# Mutating a minibinder against PilP

## The starting design

The starting design was an 88-residue minibinder, modelled against the type IV pilus biogenesis protein PilP from Pseudidiomarina. All structures and outcomes here were computed rather than measured, with each effect reflecting how a structure prediction model rated the interface.

Target sequence: MMTIMTTCLVMSMGSVQATEATLAQLRTSELQERLAQTEAKRLQLELQMAQARHAMQQLRPTPTLTQIEQELAATELVSVVTDATGSVVVLRYRDELIRLRAEQLGAYDLFAEVHPDKVRLKRLGYFRDLPMTELW

Starting binder sequence: NPDDDAEPVLLERATLEQEFEGRTVRIEVARVRRGSRIEVVAEIELEGRPVSVYHRAPPGPVENALRLGLSALGIDYDDFIAVVDADA

The predicted pose of the binder on its target:
């Protein structure tokens, strides 16, 4: 293989088949990642405390978006569960977990449309597309 | 939101077929990286009825995705995983 020889002897030779794993391997990999993330989070909190001390010395106004646009821009997609009855979308909106049924008006006048590769979140004439990974 | 524009990259994919309470549960699950973010996509099928799950909030998005999908099928995750581990 031309590409593989260029990269490295080896480490990637099983790559095509090495992305297949057992569920146990995936769960183990995730546990190891969670342990590493816990340590990184501790360090991040220490850094945030140091940054907070410095930020109090220098406050600058941010560019203005409308409040709705700001809230939509800060919204995080947490999950989408789809079954035969439809889709349920969970968002972190205004630092609150909100559960919406797709295609229905929900809390804060939010309306979620579920597409194969994204959720379109609408409020009061504004929208934001939140990408999803399409598998299969 | 620069992660939203990043191309997703498959990290790992797993499938499992598990007998649970006299029924067959089939799971396909993938860990995917989009920029700096880990996302999980899963499909869980009970008796030919699929539930699709997308989940990306840390920590433990694989576990969270499976809990959500199994719960939508009326299956308790801890009970299910205990059977999976016992059969392993």
């Amino acid at each position: 293989m031309m590409t593989i020889m260029t990269t490295c002897l080896v480490m990637s030779m099983g790559s095509v088949q090495a992305t297949e794993a057992t569920l146990a391997q995936l769960r183990t990999s995730e546990l190891q990642e969670r342990l590493a993330q816990t340590e990184a989070k501790r360090l991040q909190l220490e850094l945030q405390m140091a940054q907070a001390r410095h930020a109090m010395q220098q406050l600058r106004p941010t560019p203005t978006l409308t409040q709705i646009e700001q809230e939509l821009a800060a919204t995080e997609l947490v999950s989408v569960v789809t079954d035969a009855t439809g889709s349920v979308v969970v968002l972190r909106y205004r630092d609150e977990l909100i559960r919406l049924r797709a295609e229905q008006l929900g809390a804060y006048d939010l309306f979620a449309e579920v597409h194969p590769d994204k959720v379109r979140l609408k409020r009061l004439g504004y929208f934001r597309d939140l990408p999803m990974t399409e598998l299969w | 939101n620069p992660d939203d524009d990043a191309e997703p990259v498959l990290l790992e994919r797993a499938t499992l077929e598990q007998e649970f309470e006299g029924r067959t549960v089939r799971i396909e699950v993938a860990r995917v990286r989009r920029g700096s973010r880990i996302e999980v996509v899963a499909e869980i099928e009970l008796e030919g009825r699929p539930v699709s799950v997308y989940h990306r909030a840390p920590p433990g998005p694989v576990e969270n995705a499976l809990r959500l999908g199994l719960s939508a099928l009326g299956i308790d995750y801890d009970d299910f995983i205990a059977v999976v581990d016992a059969d392993a």

The binder's fourth strand lay alongside a target strand, with binder Ser52, Tyr54 and Arg56 forming backbone hydrogen bonds to target Thr82, Val80 and Val78, respectively. The other binder strands met the target's C-terminal tail, where binder Val41 rested against Thr133, Leu135 and Trp136. Binder Asp4 formed a salt bridge with target Arg128, and further contacts reached the target's N-terminal region.

Each trial mutated the best design so far, called the baseline, and was compared with it.

## Trial 1: Tyr54→Trp/Ala72→Arg

Tyr54→Trp/Ala72→Arg ranked higher than the starting design and became the baseline. On strand 4, tryptophan kept tyrosine's contacts with target Leu77, Val80, Met132 and Thr133 and added Val78 and Ser79. On helix 1, where alanine had only grazed target Val81, arginine packed against it and formed a salt bridge with target Asp83, despite the nearby positive charge of target Arg101. The broader ring, the new charge pair or both could explain the gain.

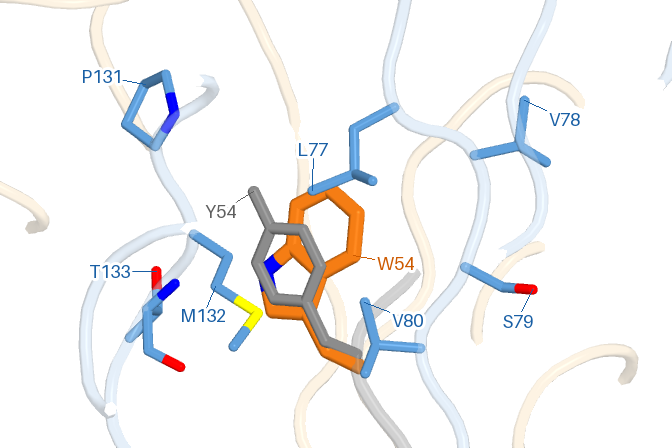
Tyr54→Trp, with the old side chain in gray, the new one in orange, and target Leu77 to Val80 and Pro131 to Thr133 in blue. These views use one predicted model apiece and draw its polar contacts as dashes; some don't hold up in repeat predictions, and the text doesn't count them.

## Trial 2: Arg34→Lys/Pro59→Val

Arg34→Lys/Pro59→Val gave a far poorer predicted binder and was discarded. The strand 2 arginine had hydrogen-bonded to target Thr133 and the Met132 backbone, whereas lysine only brushed the tail. Lysine keeps the charge but has less reach and fewer hydrogen bond donors, which may have mattered. In a binder loop, Val59 made closer contact with the target's own Arg34 than proline had.

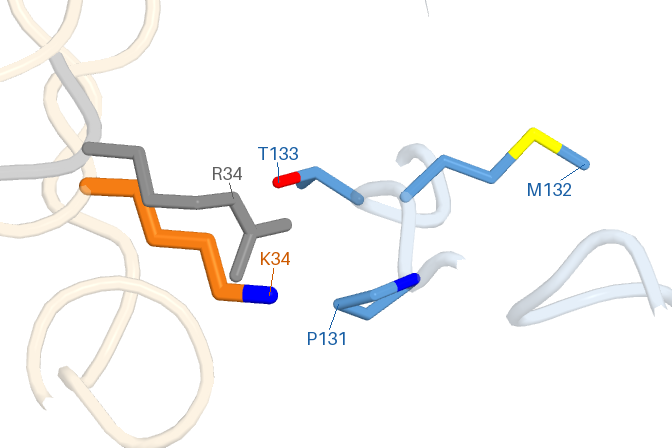
Binder Arg34→Lys beside target Pro131, Met132 and Thr133.

## Trial 3: Asp4→Asn/Glu43→Asp

Asp4→Asn/Glu43→Asp ranked lower, so the baseline stood. In the binder's N-terminal loop, asparagine still touched target Pro131 but, being neutral, lost the salt bridge to Arg128. Binder position 43, on strand 3, scarcely reached target Trp136 with either acid, making the lost charge pair the likelier cause.

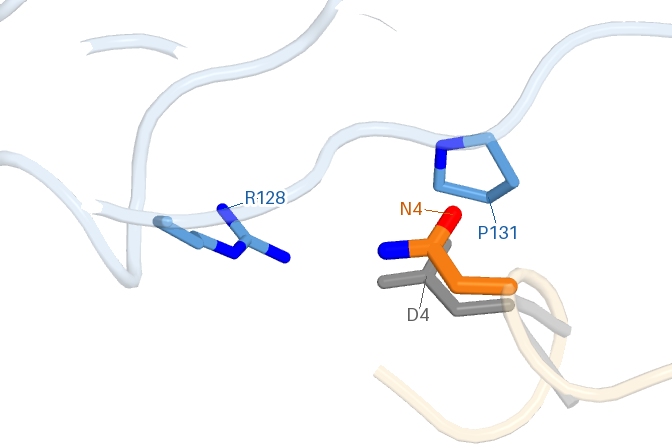
Asp4→Asn near target Arg128 and Pro131, with the old binder overlaid on the new pose.

## Trial 4: Glu43→Trp/Asp85→Lys

Glu43→Trp/Asp85→Lys was predicted to be strongly deleterious and was dropped. The variant could not be placed reliably, so only the old contacts offered clues. Binder Asp85, on helix 2, had formed a salt bridge with target Arg27, which lysine might repel. Tryptophan at binder position 43 may also have crowded the target's tail.

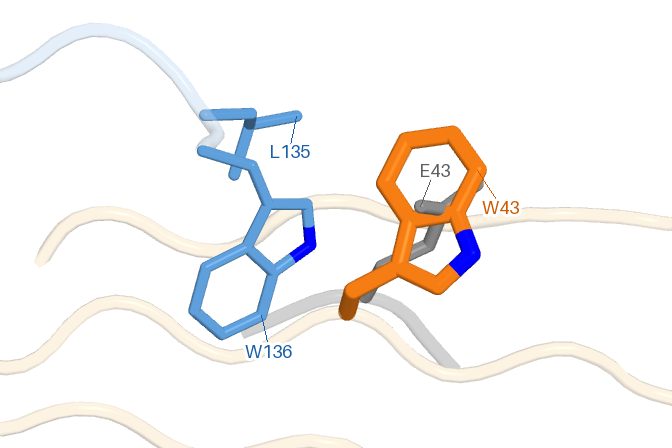
Glu43→Trp overlaid on the baseline pose, near target Leu135 and Trp136.

## Trial 5: Arg13→His/Trp54→Asn

With Arg13→His/Trp54→Asn, the design ranked far lower and was rejected. No dependable pose emerged. Binder Arg13, on strand 1, had paired with target Glu20 and leaned on Trp136, while binder Trp54 had spanned the target's strand and tail. A mostly neutral histidine and a small, polar asparagine probably could not fill those roles.

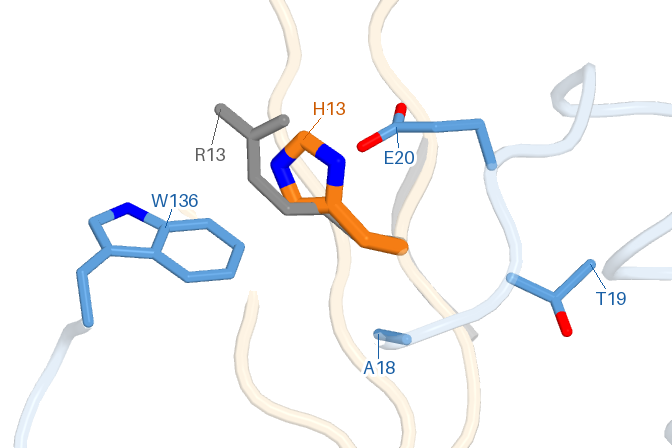
Arg13→His on the baseline pose, with target Ala18, Thr19, Glu20 and Trp136.

## Trial 6: Glu12→Asp/Glu39→Leu

Glu12→Asp/Glu39→Leu was expected to hurt greatly and was not kept. On strand 1, the shorter acid exchanged a hydrogen bond to target Ser29 for contact with Thr19 and Leu26. On strand 3, nonpolar leucine could not reproduce glutamate's hydrogen bond to target Thr133. Binder Glu28 also let go of target Trp136, suggesting a looser hold on the tail.

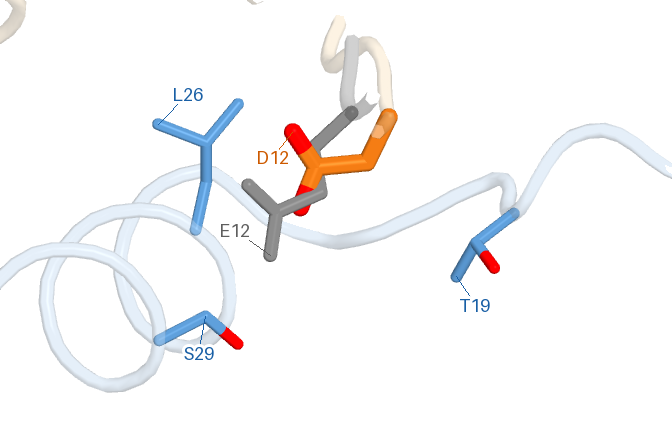
Glu12→Asp among target Thr19, Leu26 and Ser29.

## Trial 7: Asp4→Ser/Glu12→Asp

Asp4→Ser/Glu12→Asp ranked far below the baseline and was set aside. Its placement was uncertain. Serine removed the charge that had paired with target Arg128, and aspartate shortened the side chain that had reached target Ser29. Either change could have contributed.

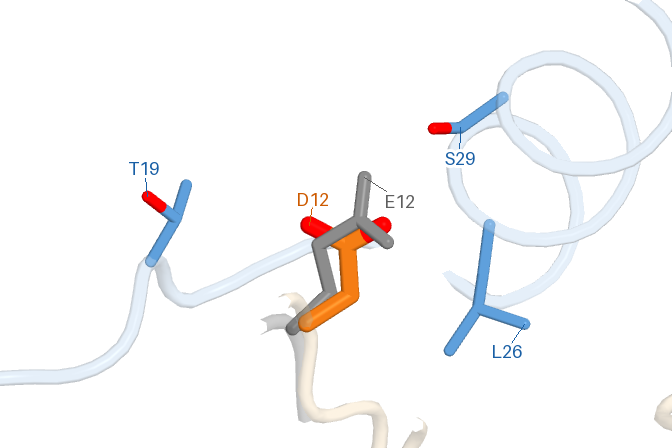
Glu12→Asp overlaid on the baseline pose, near target Thr19, Leu26 and Ser29.

## Trial 8: Glu12→His/Ile38→His

Glu12→His/Ile38→His made a much poorer predicted binder, leaving the baseline in place. Binder Glu12 had hydrogen-bonded to target Ser29, and Ile38, on strand 3, had lain against target Glu33. Neither histidine held a consistent contact, perhaps because the ring matched neither glutamate's reach nor isoleucine's branched, nonpolar shape.

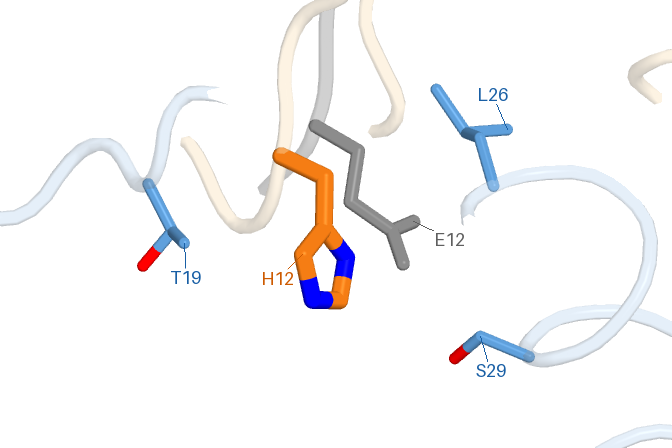
Glu12→His with target Thr19, Leu26 and Ser29.

## Trial 9: Thr15→Glu/Trp54→Asp

Thr15→Glu/Trp54→Asp was predicted to be highly deleterious and was discarded. The model found no convincing arrangement. Binder Thr15, on strand 1, had only skimmed target Ala21, so suspicion fell mainly on position 54. There, aspartate would put a small, charged group against the nonpolar side chains of target Leu77, Val80 and Met132.

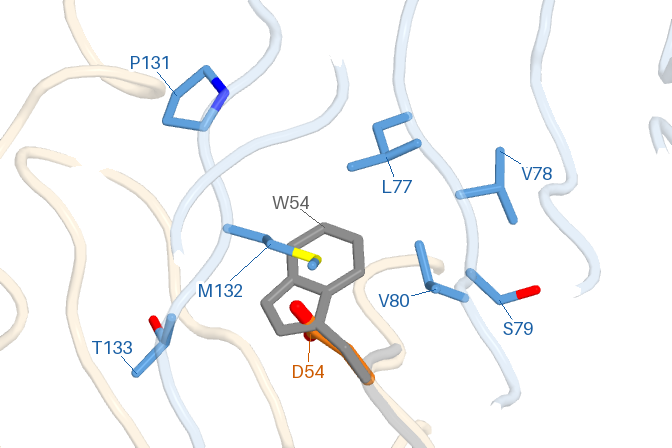
Trp54→Asp on the baseline pose, with target Leu77 to Val80 and Pro131 to Thr133.

## Trial 10: Asp4→Ile/Arg34→Thr

Asp4→Ile/Arg34→Thr ranked much lower and was not carried forward. Its pose was unreliable, but isoleucine could not supply the salt bridge to target Arg128, and threonine was probably too short to replace arginine's hydrogen bonds to target Met132 and Thr133.

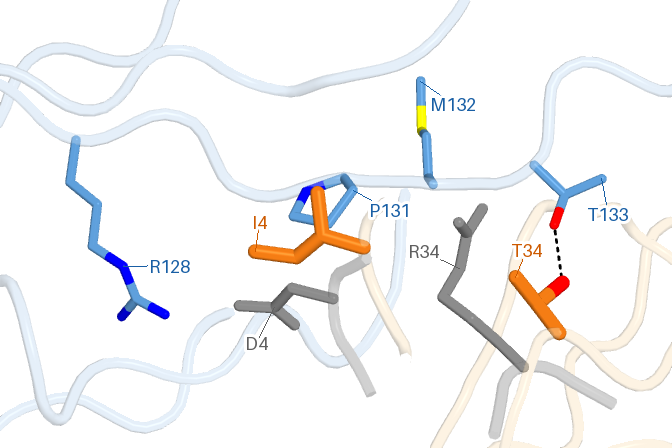
Asp4→Ile/Arg34→Thr with target Arg128, Pro131, Met132 and Thr133.

## Trial 11: Ala30→Leu/Arg72→Gln

Ala30→Leu/Arg72→Gln was expected to hurt substantially, and the baseline remained. Glutamine still touched target Val81 but offered Asp83 a hydrogen bond in place of a salt bridge. On strand 2, leucine kept alanine's contact with target Trp136, while nearby binder Glu28 lost its own. The missing charge or crowding by leucine may have been responsible.

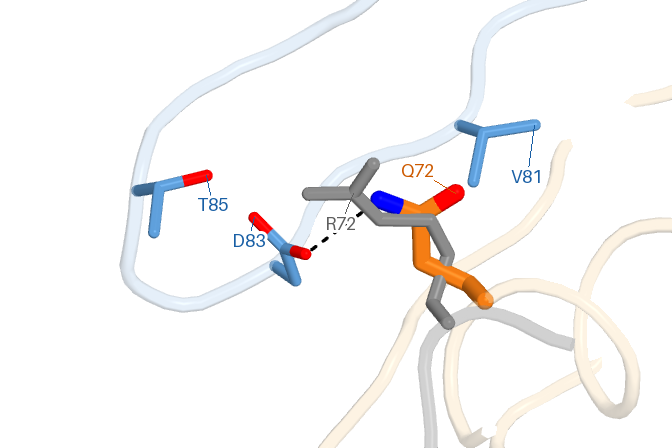
Arg72→Gln beside target Val81, Asp83 and Thr85.

## Trial 12: Leu10→Met/Ala42→Gly

Leu10→Met/Ala42→Gly ranked far lower and was dropped. The local contacts did not explain this: binder position 10, on strand 1, still met target Ala18, and position 42, on strand 3, still grazed target Leu135. Polar links to target Ser29, Glu76 and Met132 disappeared elsewhere, possibly because flexible glycine loosened the binder's sheet.

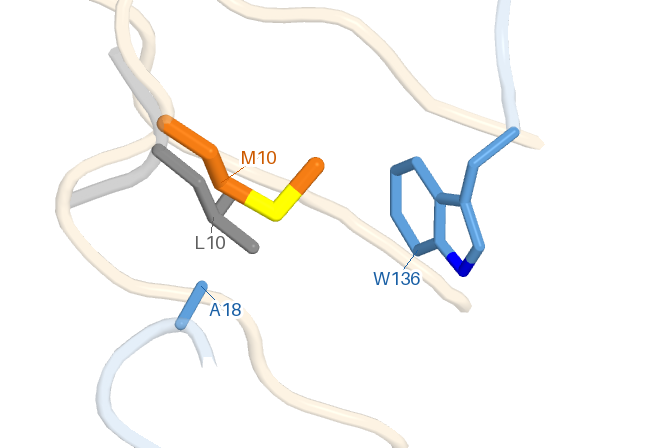
Leu10→Met near target Ala18 and Trp136.

## Trial 13: Arg56→Ala/Ala65→Gly

Arg56→Ala/Ala65→Gly was predicted to be beneficial and joined Trp54 and Arg72 in a new baseline. On strand 4, alanine kept the backbone pairing with target Val78 but gave up arginine's salt bridge to Glu76 and hydrogen bond to the Leu77 backbone. Binder position 65, on helix 1, had no stable target contact before or after.

Binder Glu39 gained a hydrogen bond to the backbone of target Thr133, while binder Glu28 and Arg34 lost theirs to target Trp136 and Met132, respectively. These exchanges did not readily explain the improvement, and neither mutation could be credited alone.

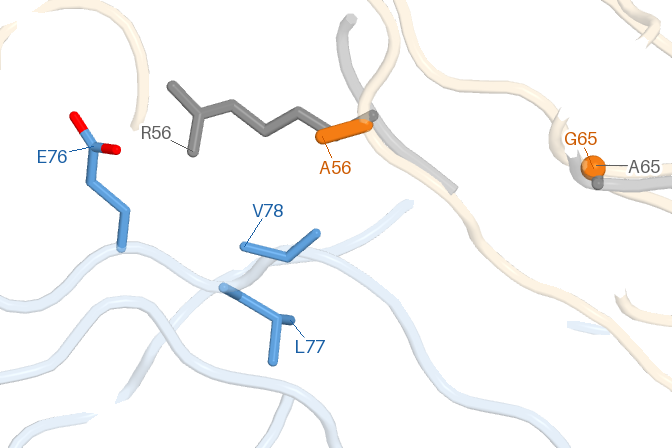
Arg56→Ala/Ala65→Gly with target Glu76, Leu77 and Val78.

## Trial 14: Asn64→Ile/Leu68→Glu

Asn64→Ile/Leu68→Glu ranked far below the new baseline and was rejected. Both helix 1 positions gained contacts: isoleucine reached target Val78, and glutamate kept leucine's contact with target Val81 while adding Val88 and a salt bridge to Arg99. However, the pose shifted, breaking the salt bridge from binder Asp4 to target Arg128 and some tail contacts. Those losses, or the cost of a charge beside valines, may have outweighed the gains.

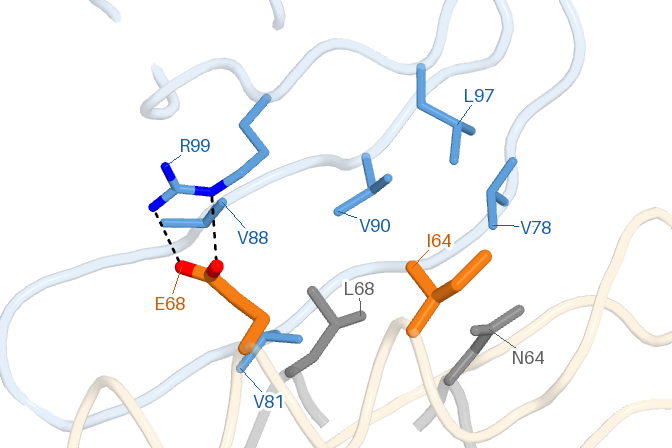
Asn64→Ile/Leu68→Glu near target Val78, Val81, Val88 and Arg99, with the old binder overlaid on the new pose.

## Trial 15: Ser52→Asn/Leu68→Glu

Ser52→Asn/Leu68→Glu yielded a far poorer predicted binder and was not retained. It had no trustworthy pose. Binder Ser52 had paired with target Thr82 through its backbone, which asparagine could in principle also do. Glutamate in place of the leucine against target Val81 was again a suspect, although it was not tested alone.

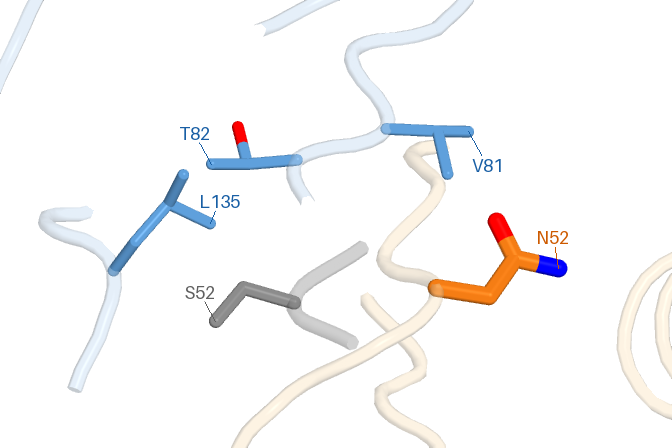
Ser52→Asn on the baseline pose, beside target Val81, Thr82 and Leu135.

## Trial 16: Val29→Met/His55→Phe

Val29→Met/His55→Phe was expected to hurt severely and was set aside. The complex could not be modelled with confidence. Binder His55, on strand 4, had touched target Ser79 and hydrogen-bonded to the Val78 backbone, a bond that phenylalanine's ring cannot make. Binder Val29, on strand 2, had hardly met target Trp136, so any effect of methionine may have been indirect.

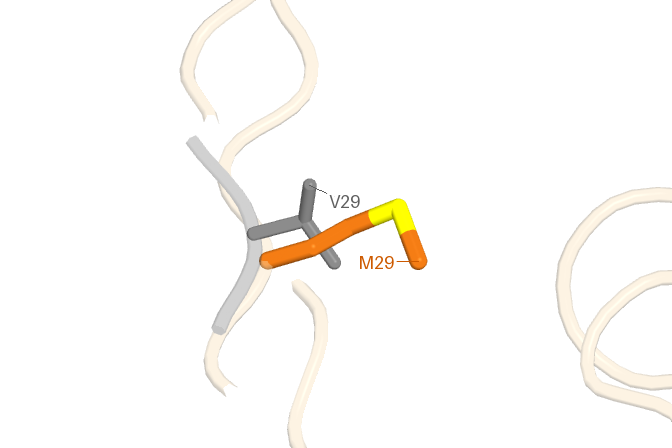
Val29→Met on the baseline pose, with no target residue close enough to be drawn.

## Trial 17: Glu43→Arg/Pro61→Ala

Glu43→Arg/Pro61→Ala ranked much lower, and the baseline was unchanged. Binder Glu43 had by now settled against target Trp136, and arginine lost that contact. In a binder loop, alanine gained a backbone hydrogen bond to target Glu30, where proline had made no lasting contact. Other links to the target's N-terminal region also appeared, so the contacts did not fully explain the drop.

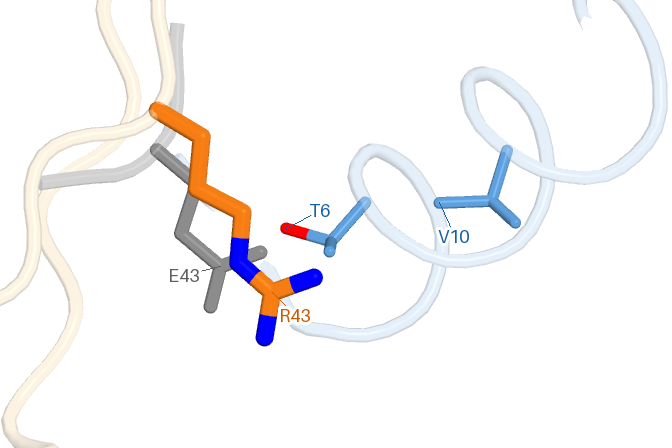
Glu43→Arg with target Thr6 and Val10, the old binder overlaid on the new pose.

## The overall best design

The best design came from trial 13 and carried Tyr54→Trp/Arg56→Ala/Ala65→Gly/Ala72→Arg. It ranked far higher than the starting design, and its interface was predicted with confidence.

Final binder sequence: NPDDDAEPVLLERATLEQEFEGRTVRIEVARVRRGSRIEVVAEIELEGRPVSVWHAAPPGPVENGLRLGLSRLGIDYDDFIAVVDADA

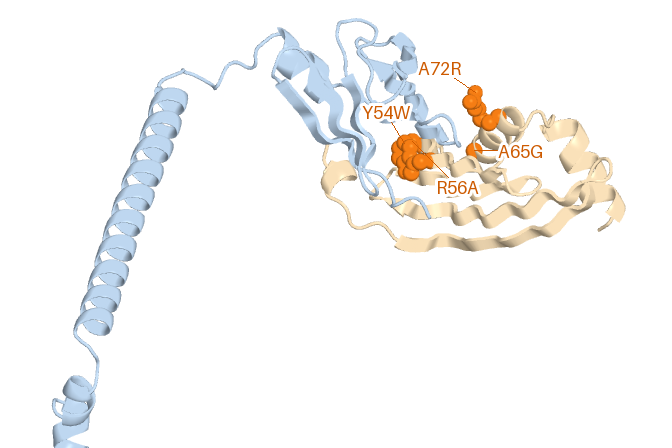
The final complex, with the target in pale blue, the binder in pale orange and side chains that differ from the start as orange spheres.

## What the predictions favored against PilP

The predictions favored a binder that paired with the target strand from Val78 to Thr82 while holding the C-terminal tail. Because mutations came in pairs, preferences at single positions remained inferences.

Binder positions 52, 54 and 56 supplied the backbone pairing. Position 54 suited a large aromatic that covered both strand and tail, alanine sufficed at 56, and histidine at 55 offered an extra hydrogen bond. On helix 1, the favored residues were a nonpolar Leu68 against target Val81 and a long, positive Arg72 facing target Asp83.

Toward the tail, the predictions favored an acid at binder position 4 for target Arg128 and a hydrogen-bonding glutamate at 39 for target Thr133. Binder Val41 provided nonpolar packing and joined Arg13, Glu28, Ala30 and Glu43 around target Trp136.

The changes to avoid, by these predictions, were small polar residues at binder position 54, glutamate at 68, loss of charge at 4 or 72, and replacement of Glu43. Variants replacing binder Glu12 or Arg34 also ranked far lower, even with similar side chains, although neither residue held a steady contact in the final model. Extra contacts were a poor guide when they came at the expense of the hold on the tail.